Side-chain changes in a nanobody against ferredoxin

The starting design was a 124-residue nanobody (VHH) modelled against ferredoxin, a small electron carrier.

Target sequence: MAYKIEINGAECISCGVCEATCPEVYKMNDEGKSVPIQPVIEDLGCAQEAADNCPVQCITITEQ

Starting design: QVKLEESGGGSVQTGGSLRLTCAASGRIDDLIFQGWFRQAPGKEREFVSGITWRGNPAGYADSVKGRFTISRDNAKNTVDLQMNSLKPEDTAIYYCAALEMYYRGSKSRVYFYWGQGTQVTVSS

Residues are numbered sequentially along each chain, without an antibody numbering scheme. All structures were predicted and every effect came from comparing computed interfaces, so nothing was measured.

The nanobody covered the target's Ile13–Cys15 loop and neighboring helices. Framework residues Phe37 and Phe47 lay against target Ile13, while Ile32 and Phe33 of CDR1 met Val17 and Ser14/Cys15, respectively. In CDR2, Arg54 formed a salt bridge and Asn56 a hydrogen bond with target Glu19. CDR3 spread Leu99, Met101, Val110 and Phe112 over target Val17, Ala20, Thr21 and Pro55, and its Ser108 hydrogen-bonded to Glu49 and Asn53. Each variant was compared with the template, the best design up to that point.

1. P57Y/G59S, both in CDR2, was computed to be unfavorable. Binder Pro57 had rested on target Asp30, and Gly59 had grazed Ser14 and Glu31. The variant could not be placed reliably on the target, so its contacts offered no explanation. The starting design remained the template.

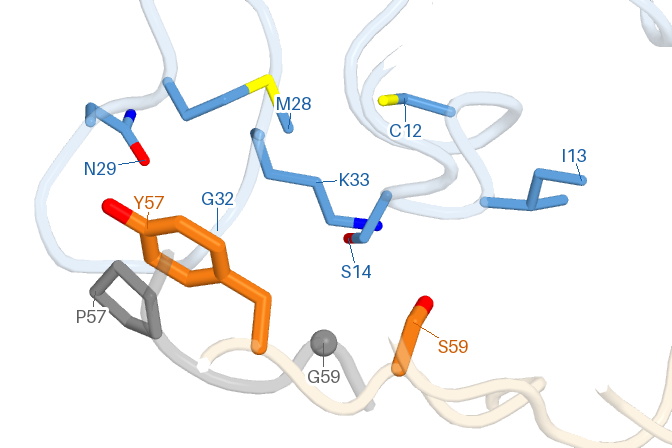
P57Y/G59S near target Ser14, Met28 and Gly32, with old side chains in gray, new ones in orange and target residues in blue. These views use one predicted model apiece and draw its polar contacts as dashes; a bond that most other predictions lack is treated as absent in the text.

2. T52Q/N56G in CDR2 was computed to be about neutral and was not kept. The longer Gln52 packed against target Cys15 and Gly16, which threonine had only brushed, and binder Phe33 gained contact with Ile13. Gly56 gave up the asparagine's hydrogen bond to Glu19 and its contact with Met28. Gains and losses may have cancelled.

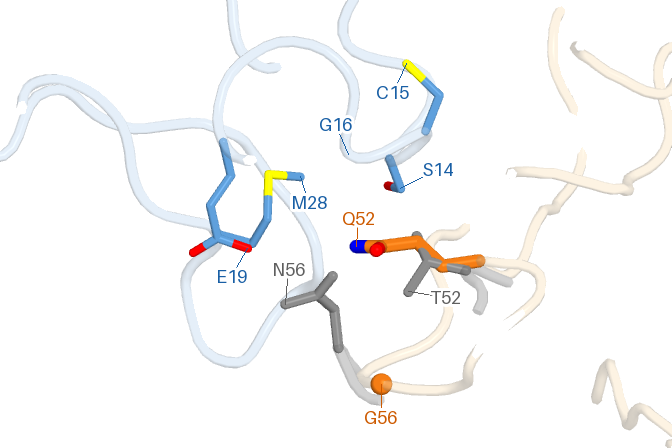
T52Q/N56G with target Cys15, Gly16, Glu19 and Met28.

3. For I32G/F33V in CDR1, the computed effect was strongly unfavorable. Binder Ile32 had covered target Val17, and Phe33 had covered Ser14 and Cys15. With both side chains cut back, no dependable pose emerged, plausibly because too much nonpolar surface had gone. The template stayed.

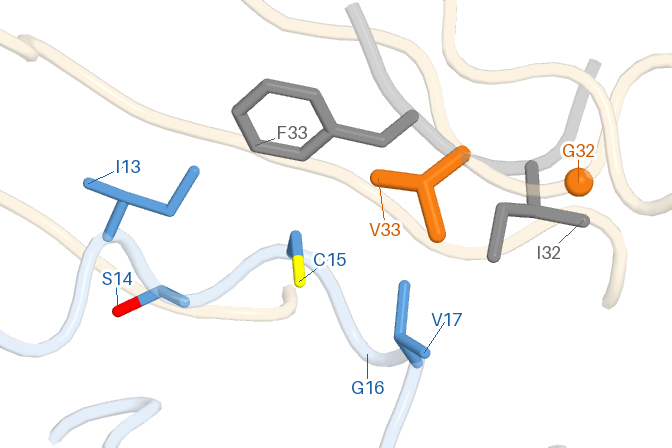
I32G/F33V beside the target's Ile13–Val17 stretch.

4. G59T/R109N, spanning CDR2 and CDR3, was computed to be unfavorable and was dropped. Binder Gly59 had only skimmed target Ser14 and Glu31, and Arg109 had hardly reached Asn53, yet the variant's placement became uncertain. This was another setback involving a side chain at position 59, suggesting limited room there, though the accompanying changes could have been responsible.

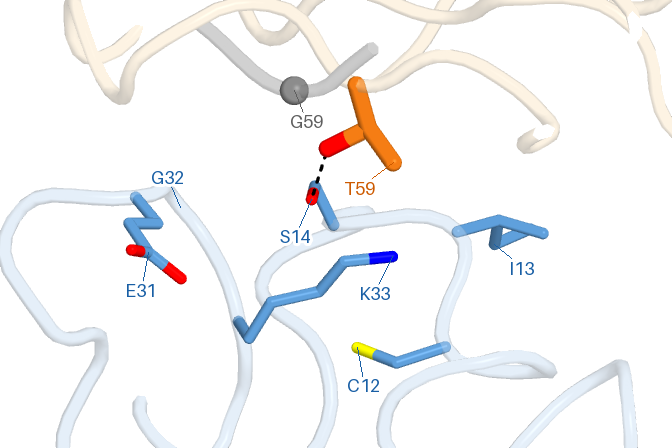
G59T with target Ile13, Ser14, Glu31 and Gly32.

5. F33W/P57R, in CDR1 and CDR2, was computed to be favorable and became the template. Trp33 packed on target Ile13 and Cys15 and hydrogen-bonded to the Ile13 backbone, using an indole NH that phenylalanine lacks. Arg57 exchanged proline's contact with Asp30 for packing along Ser14, Met28 and Gly32 and a salt bridge to Glu19. Binder Arg54 and Asn56 lost their bonds to that glutamate, and Ile32 left Val17, while Val110 gained Pro55. Both new residues combined packing with a polar bond, but their contributions could not be separated.

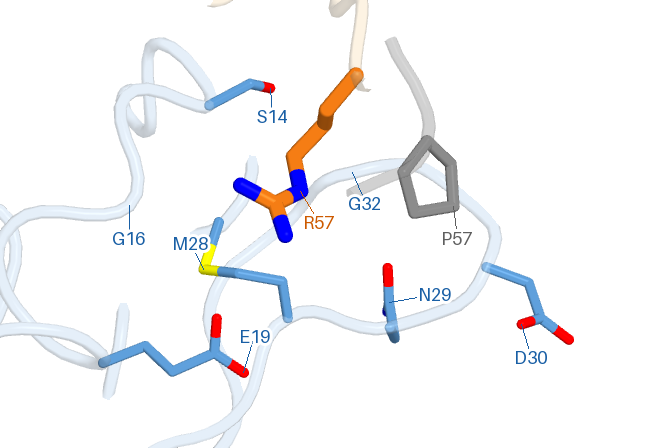
P57R with target Ser14, Glu19, Met28 and Gly32.

6. The single CDR3 change S108I was also computed to be favorable. Serine had hydrogen-bonded to target Asn53 through both side chain and backbone. Isoleucine kept the backbone bond and added packing against Thr21, so covering this helical surface appeared to be worth more than the hydroxyl's bond. Ile108 joined Trp33 and Arg57 in the template.

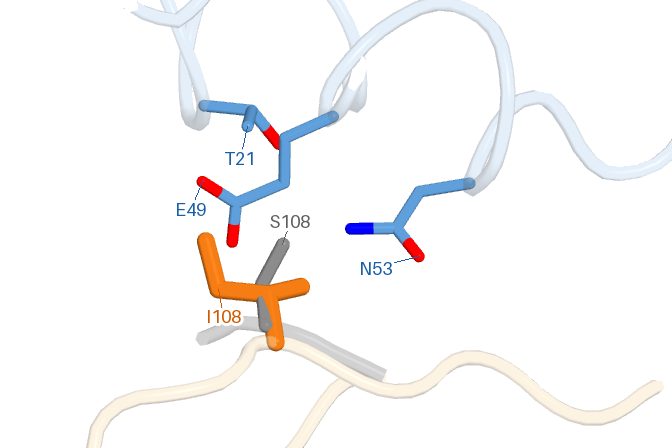
S108I with target Thr21, Glu49 and Asn53.

7. W33R/F112R, in CDR1 and CDR3, came out as strongly unfavorable in the computation and was discarded. Binder Trp33 had engaged target Ile13 and Cys15, while Phe112 had lain against Ile13, Pro55 and Val56. The variant had no trustworthy pose. Although the target is acidic overall, this patch is nonpolar, and charged groups probably made poor replacements for the rings covering it.

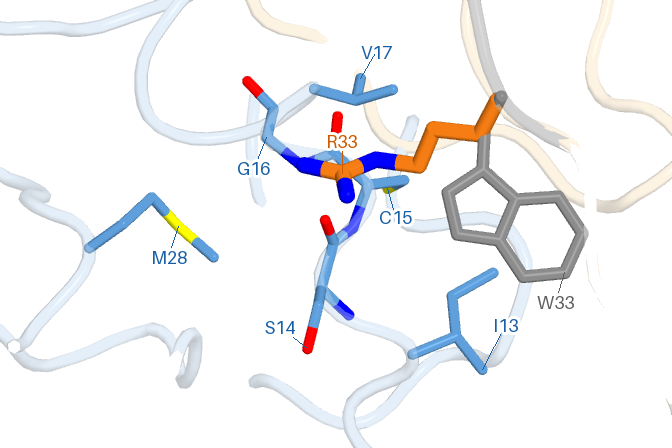
W33R near target Ile13, Ser14 and Cys15, with the variant laid onto the earlier design's pose.

8. I108F in CDR3 was computed to be unfavorable. The ring kept the contact with target Thr21 and reached Ala20, and the backbone bond to Asn53 survived. However, binder Met101 lost its own contact with Ala20, suggesting that the bulkier residue displaced a neighbor. Ile108 was retained.

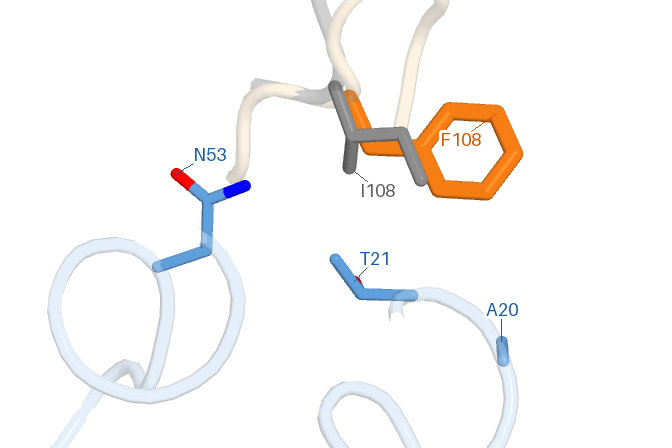
I108F with target Ala20, Thr21 and Asn53.

9. An unfavorable effect was computed for T52I/I108L, in CDR2 and CDR3, and the template was unchanged. Binder Ile52 remained as marginal to target Ser14 and Cys15 as threonine had been. Leu108 packed on Asn53 but lost both Thr21 and the backbone hydrogen bond, and Met101 again left Ala20. The visible losses lay around position 108, hinting that isoleucine's branching near the backbone mattered.

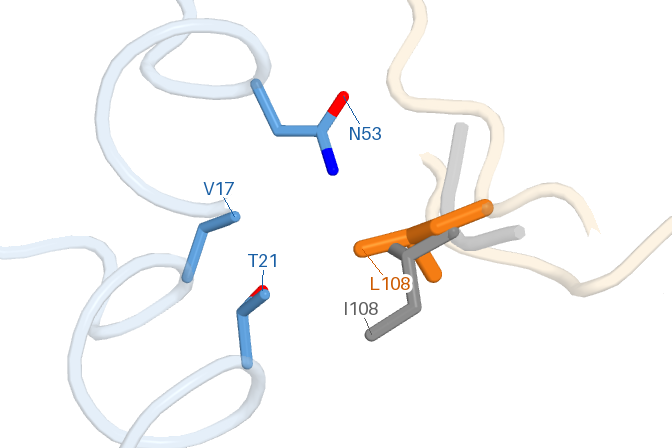
I108L with target Val17, Thr21 and Asn53.

10. A58V/F112Y, in CDR2 and CDR3, was computed to be strongly unfavorable and was set aside. Binder Val58, like alanine, only grazed target Ser14, Glu31 and Gly32. Tyr112 kept Pro55 but lost phenylalanine's contacts with Ile13 and Val56, and Met101 came off Ala20. The added hydroxyl may have suited this nonpolar patch poorly, although the valine could have contributed.

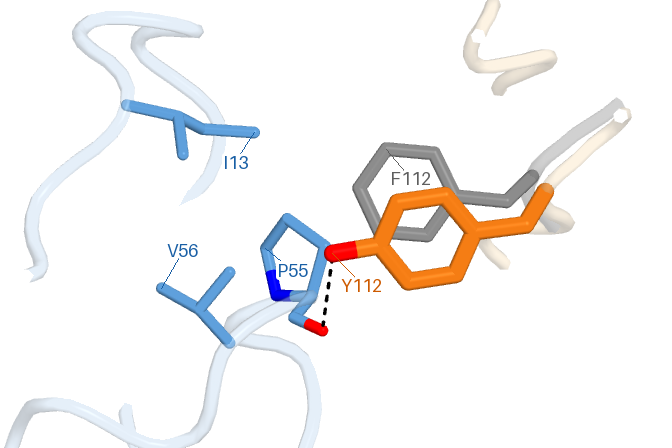
F112Y with target Ile13, Pro55 and Val56.

11. A58N in CDR2 made essentially no computed difference. Asparagine stayed at the fringe of target Ser14, Glu31 and Gly32, as alanine had, and its amide found no bonding partner on the target. The template kept Ala58.

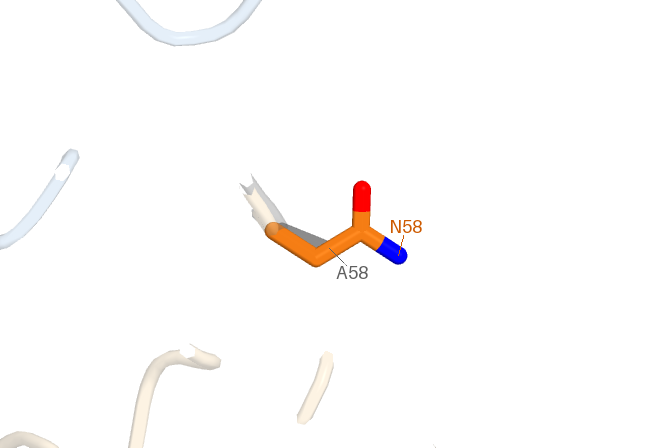
A58N, with no target residue close enough to be drawn.

12. R57M in CDR2 was computed to be unfavorable, so arginine stayed. In the current template, binder Arg57 hydrogen-bonded to the backbone of target Ser14 and Cys15 and packed on Met28 and Gly32. Methionine preserved that packing but could not donate the bonds, which pointed to a role for the guanidinium group.

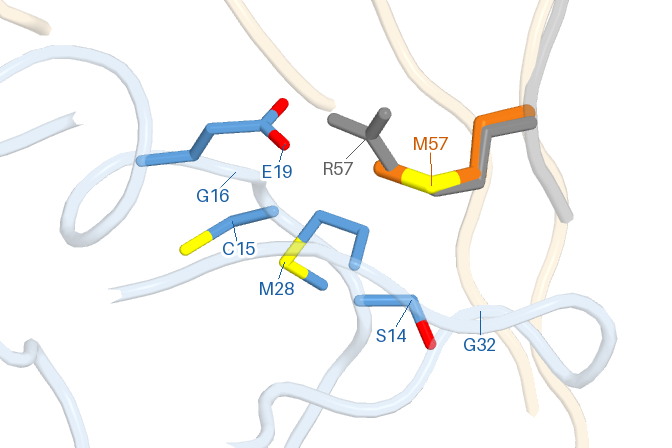
R57M with target Ser14, Cys15, Glu19, Met28 and Gly32.

13. At the same position, R57K was computed to be strongly unfavorable. Lysine kept the positive charge but lost both the backbone bonds and the packing on target Met28 and Gly32, ending up only just in reach of Asn29. Charge alone was apparently insufficient, and arginine's length and flat array of hydrogen-bond donors probably fitted the site better. Arg57 remained.

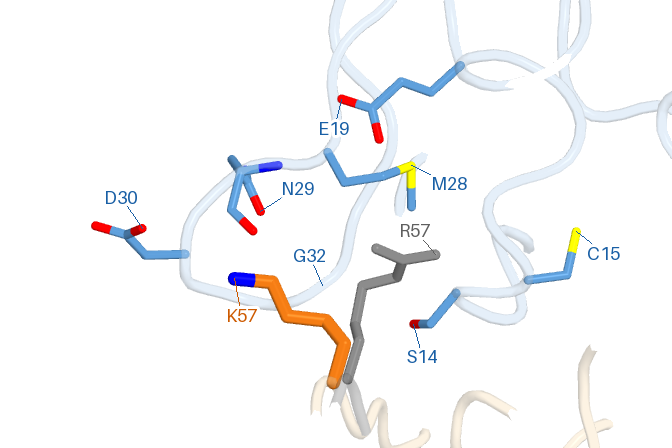
R57K with target Ser14, Cys15, Met28, Asn29 and Gly32.

14. The CDR3 pair M101S/V110L was computed to be unfavorable and was not adopted. Ser101 lost methionine's contact with target Ala20. Leu110 kept Val17 and added Asn53 and Pro55, but binder Ile108 lost both its Thr21 packing and its backbone bond to Asn53. Either shortening one side chain or enlarging the other could have unsettled the loop.

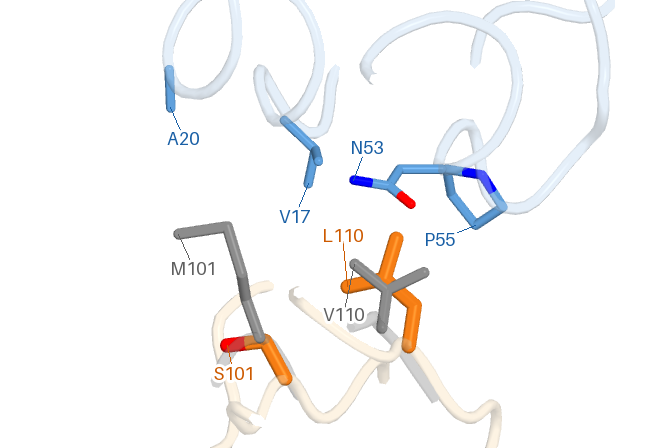
M101S/V110L with target Val17, Ala20, Asn53 and Pro55.

15. For W33Q/G59H, in CDR1 and CDR2, the computed outcome was strongly unfavorable, and the template stood. Binder Trp33 had packed on target Ile13 and Cys15 and bonded to the Ile13 backbone, while Gly59 had brushed Ser14. No reliable pose was found. Glutamine can donate a hydrogen bond but lacks the indole's broad surface, and histidine may have crowded position 59.

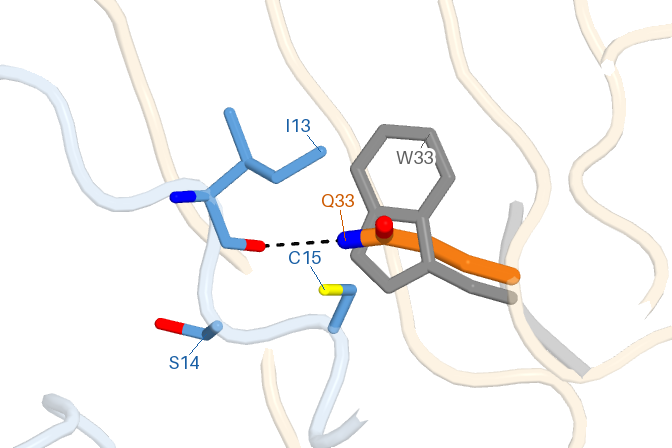
W33Q with target Ile13, Ser14 and Cys15.

16. A58T/F112M, in CDR2 and CDR3, was computed to be favorable and became the template. Binder Thr58 remained peripheral to target Ser14, Glu31 and Gly32. Met112 kept Pro55 but gave up Ile13 and Val56, while framework Phe37 gained Val56. A flexible nonpolar side chain may have let the framework settle closer, but the contacts did not clearly explain the gain, and neither change was tested alone.

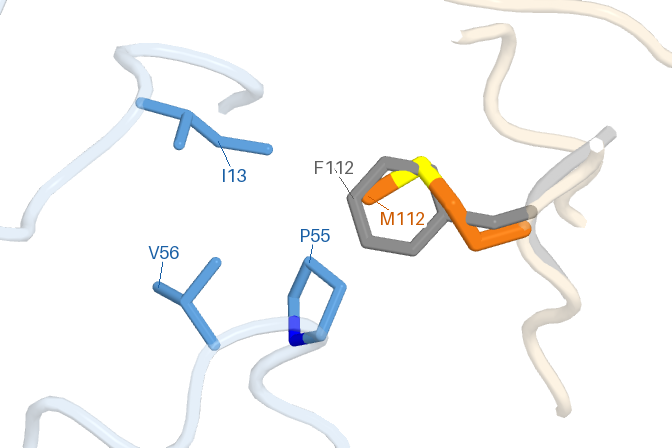
F112M with target Ile13, Pro55 and Val56.

The best design overall carried F33W/P57R/A58T/S108I/F112M. Its interface was confidently predicted and computed to be far more favorable than that of the starting design.

Final design: QVKLEESGGGSVQTGGSLRLTCAASGRIDDLIWQGWFRQAPGKEREFVSGITWRGNRTGYADSVKGRFTISRDNAKNTVDLQMNSLKPEDTAIYYCAALEMYYRGSKIRVYMYWGQGTQVTVSS

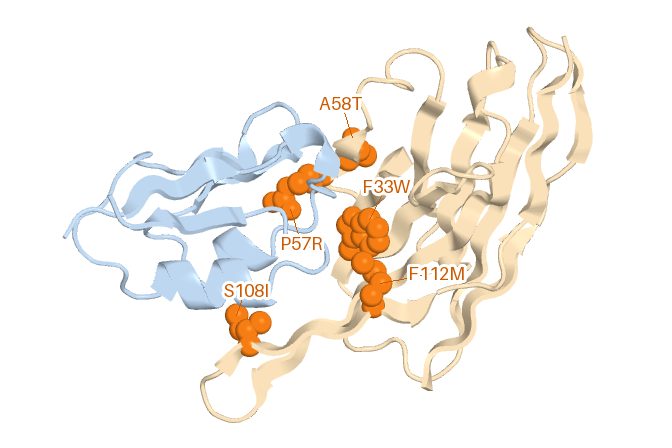
The whole final complex, with the target in pale blue, the binder in pale orange and the side chains that differ from the start as orange spheres.

Against this target, the predictions favored nonpolar cover with a few well-placed polar bonds. Binder Trp33, Phe37 and Phe47 gathered around target Ile13, with tryptophan also bonding to its backbone. Position 57 favored arginine over methionine or lysine: it packed on target Met28 and Gly32 and, depending on the model, bonded to Glu19 or the Ser14–Cys15 backbone. In CDR3, medium-sized nonpolar side chains were preferred, with Leu99 and Met112 on target Pro55, Val110 on Val17, Met101 on Ala20, and Ile108 on Ala20 and Thr21. The Ile108 backbone bond to target Asn53 and a salt bridge from binder Lys107 to Glu49 completed the final interface.

The predictions argued against an aromatic ring at binder position 108 and against changes that pulled Met101 off target Ala20. On evidence from paired changes only, they also disfavored small, charged or amide side chains at 33, arginine or tyrosine at 112, and replacing Gly59.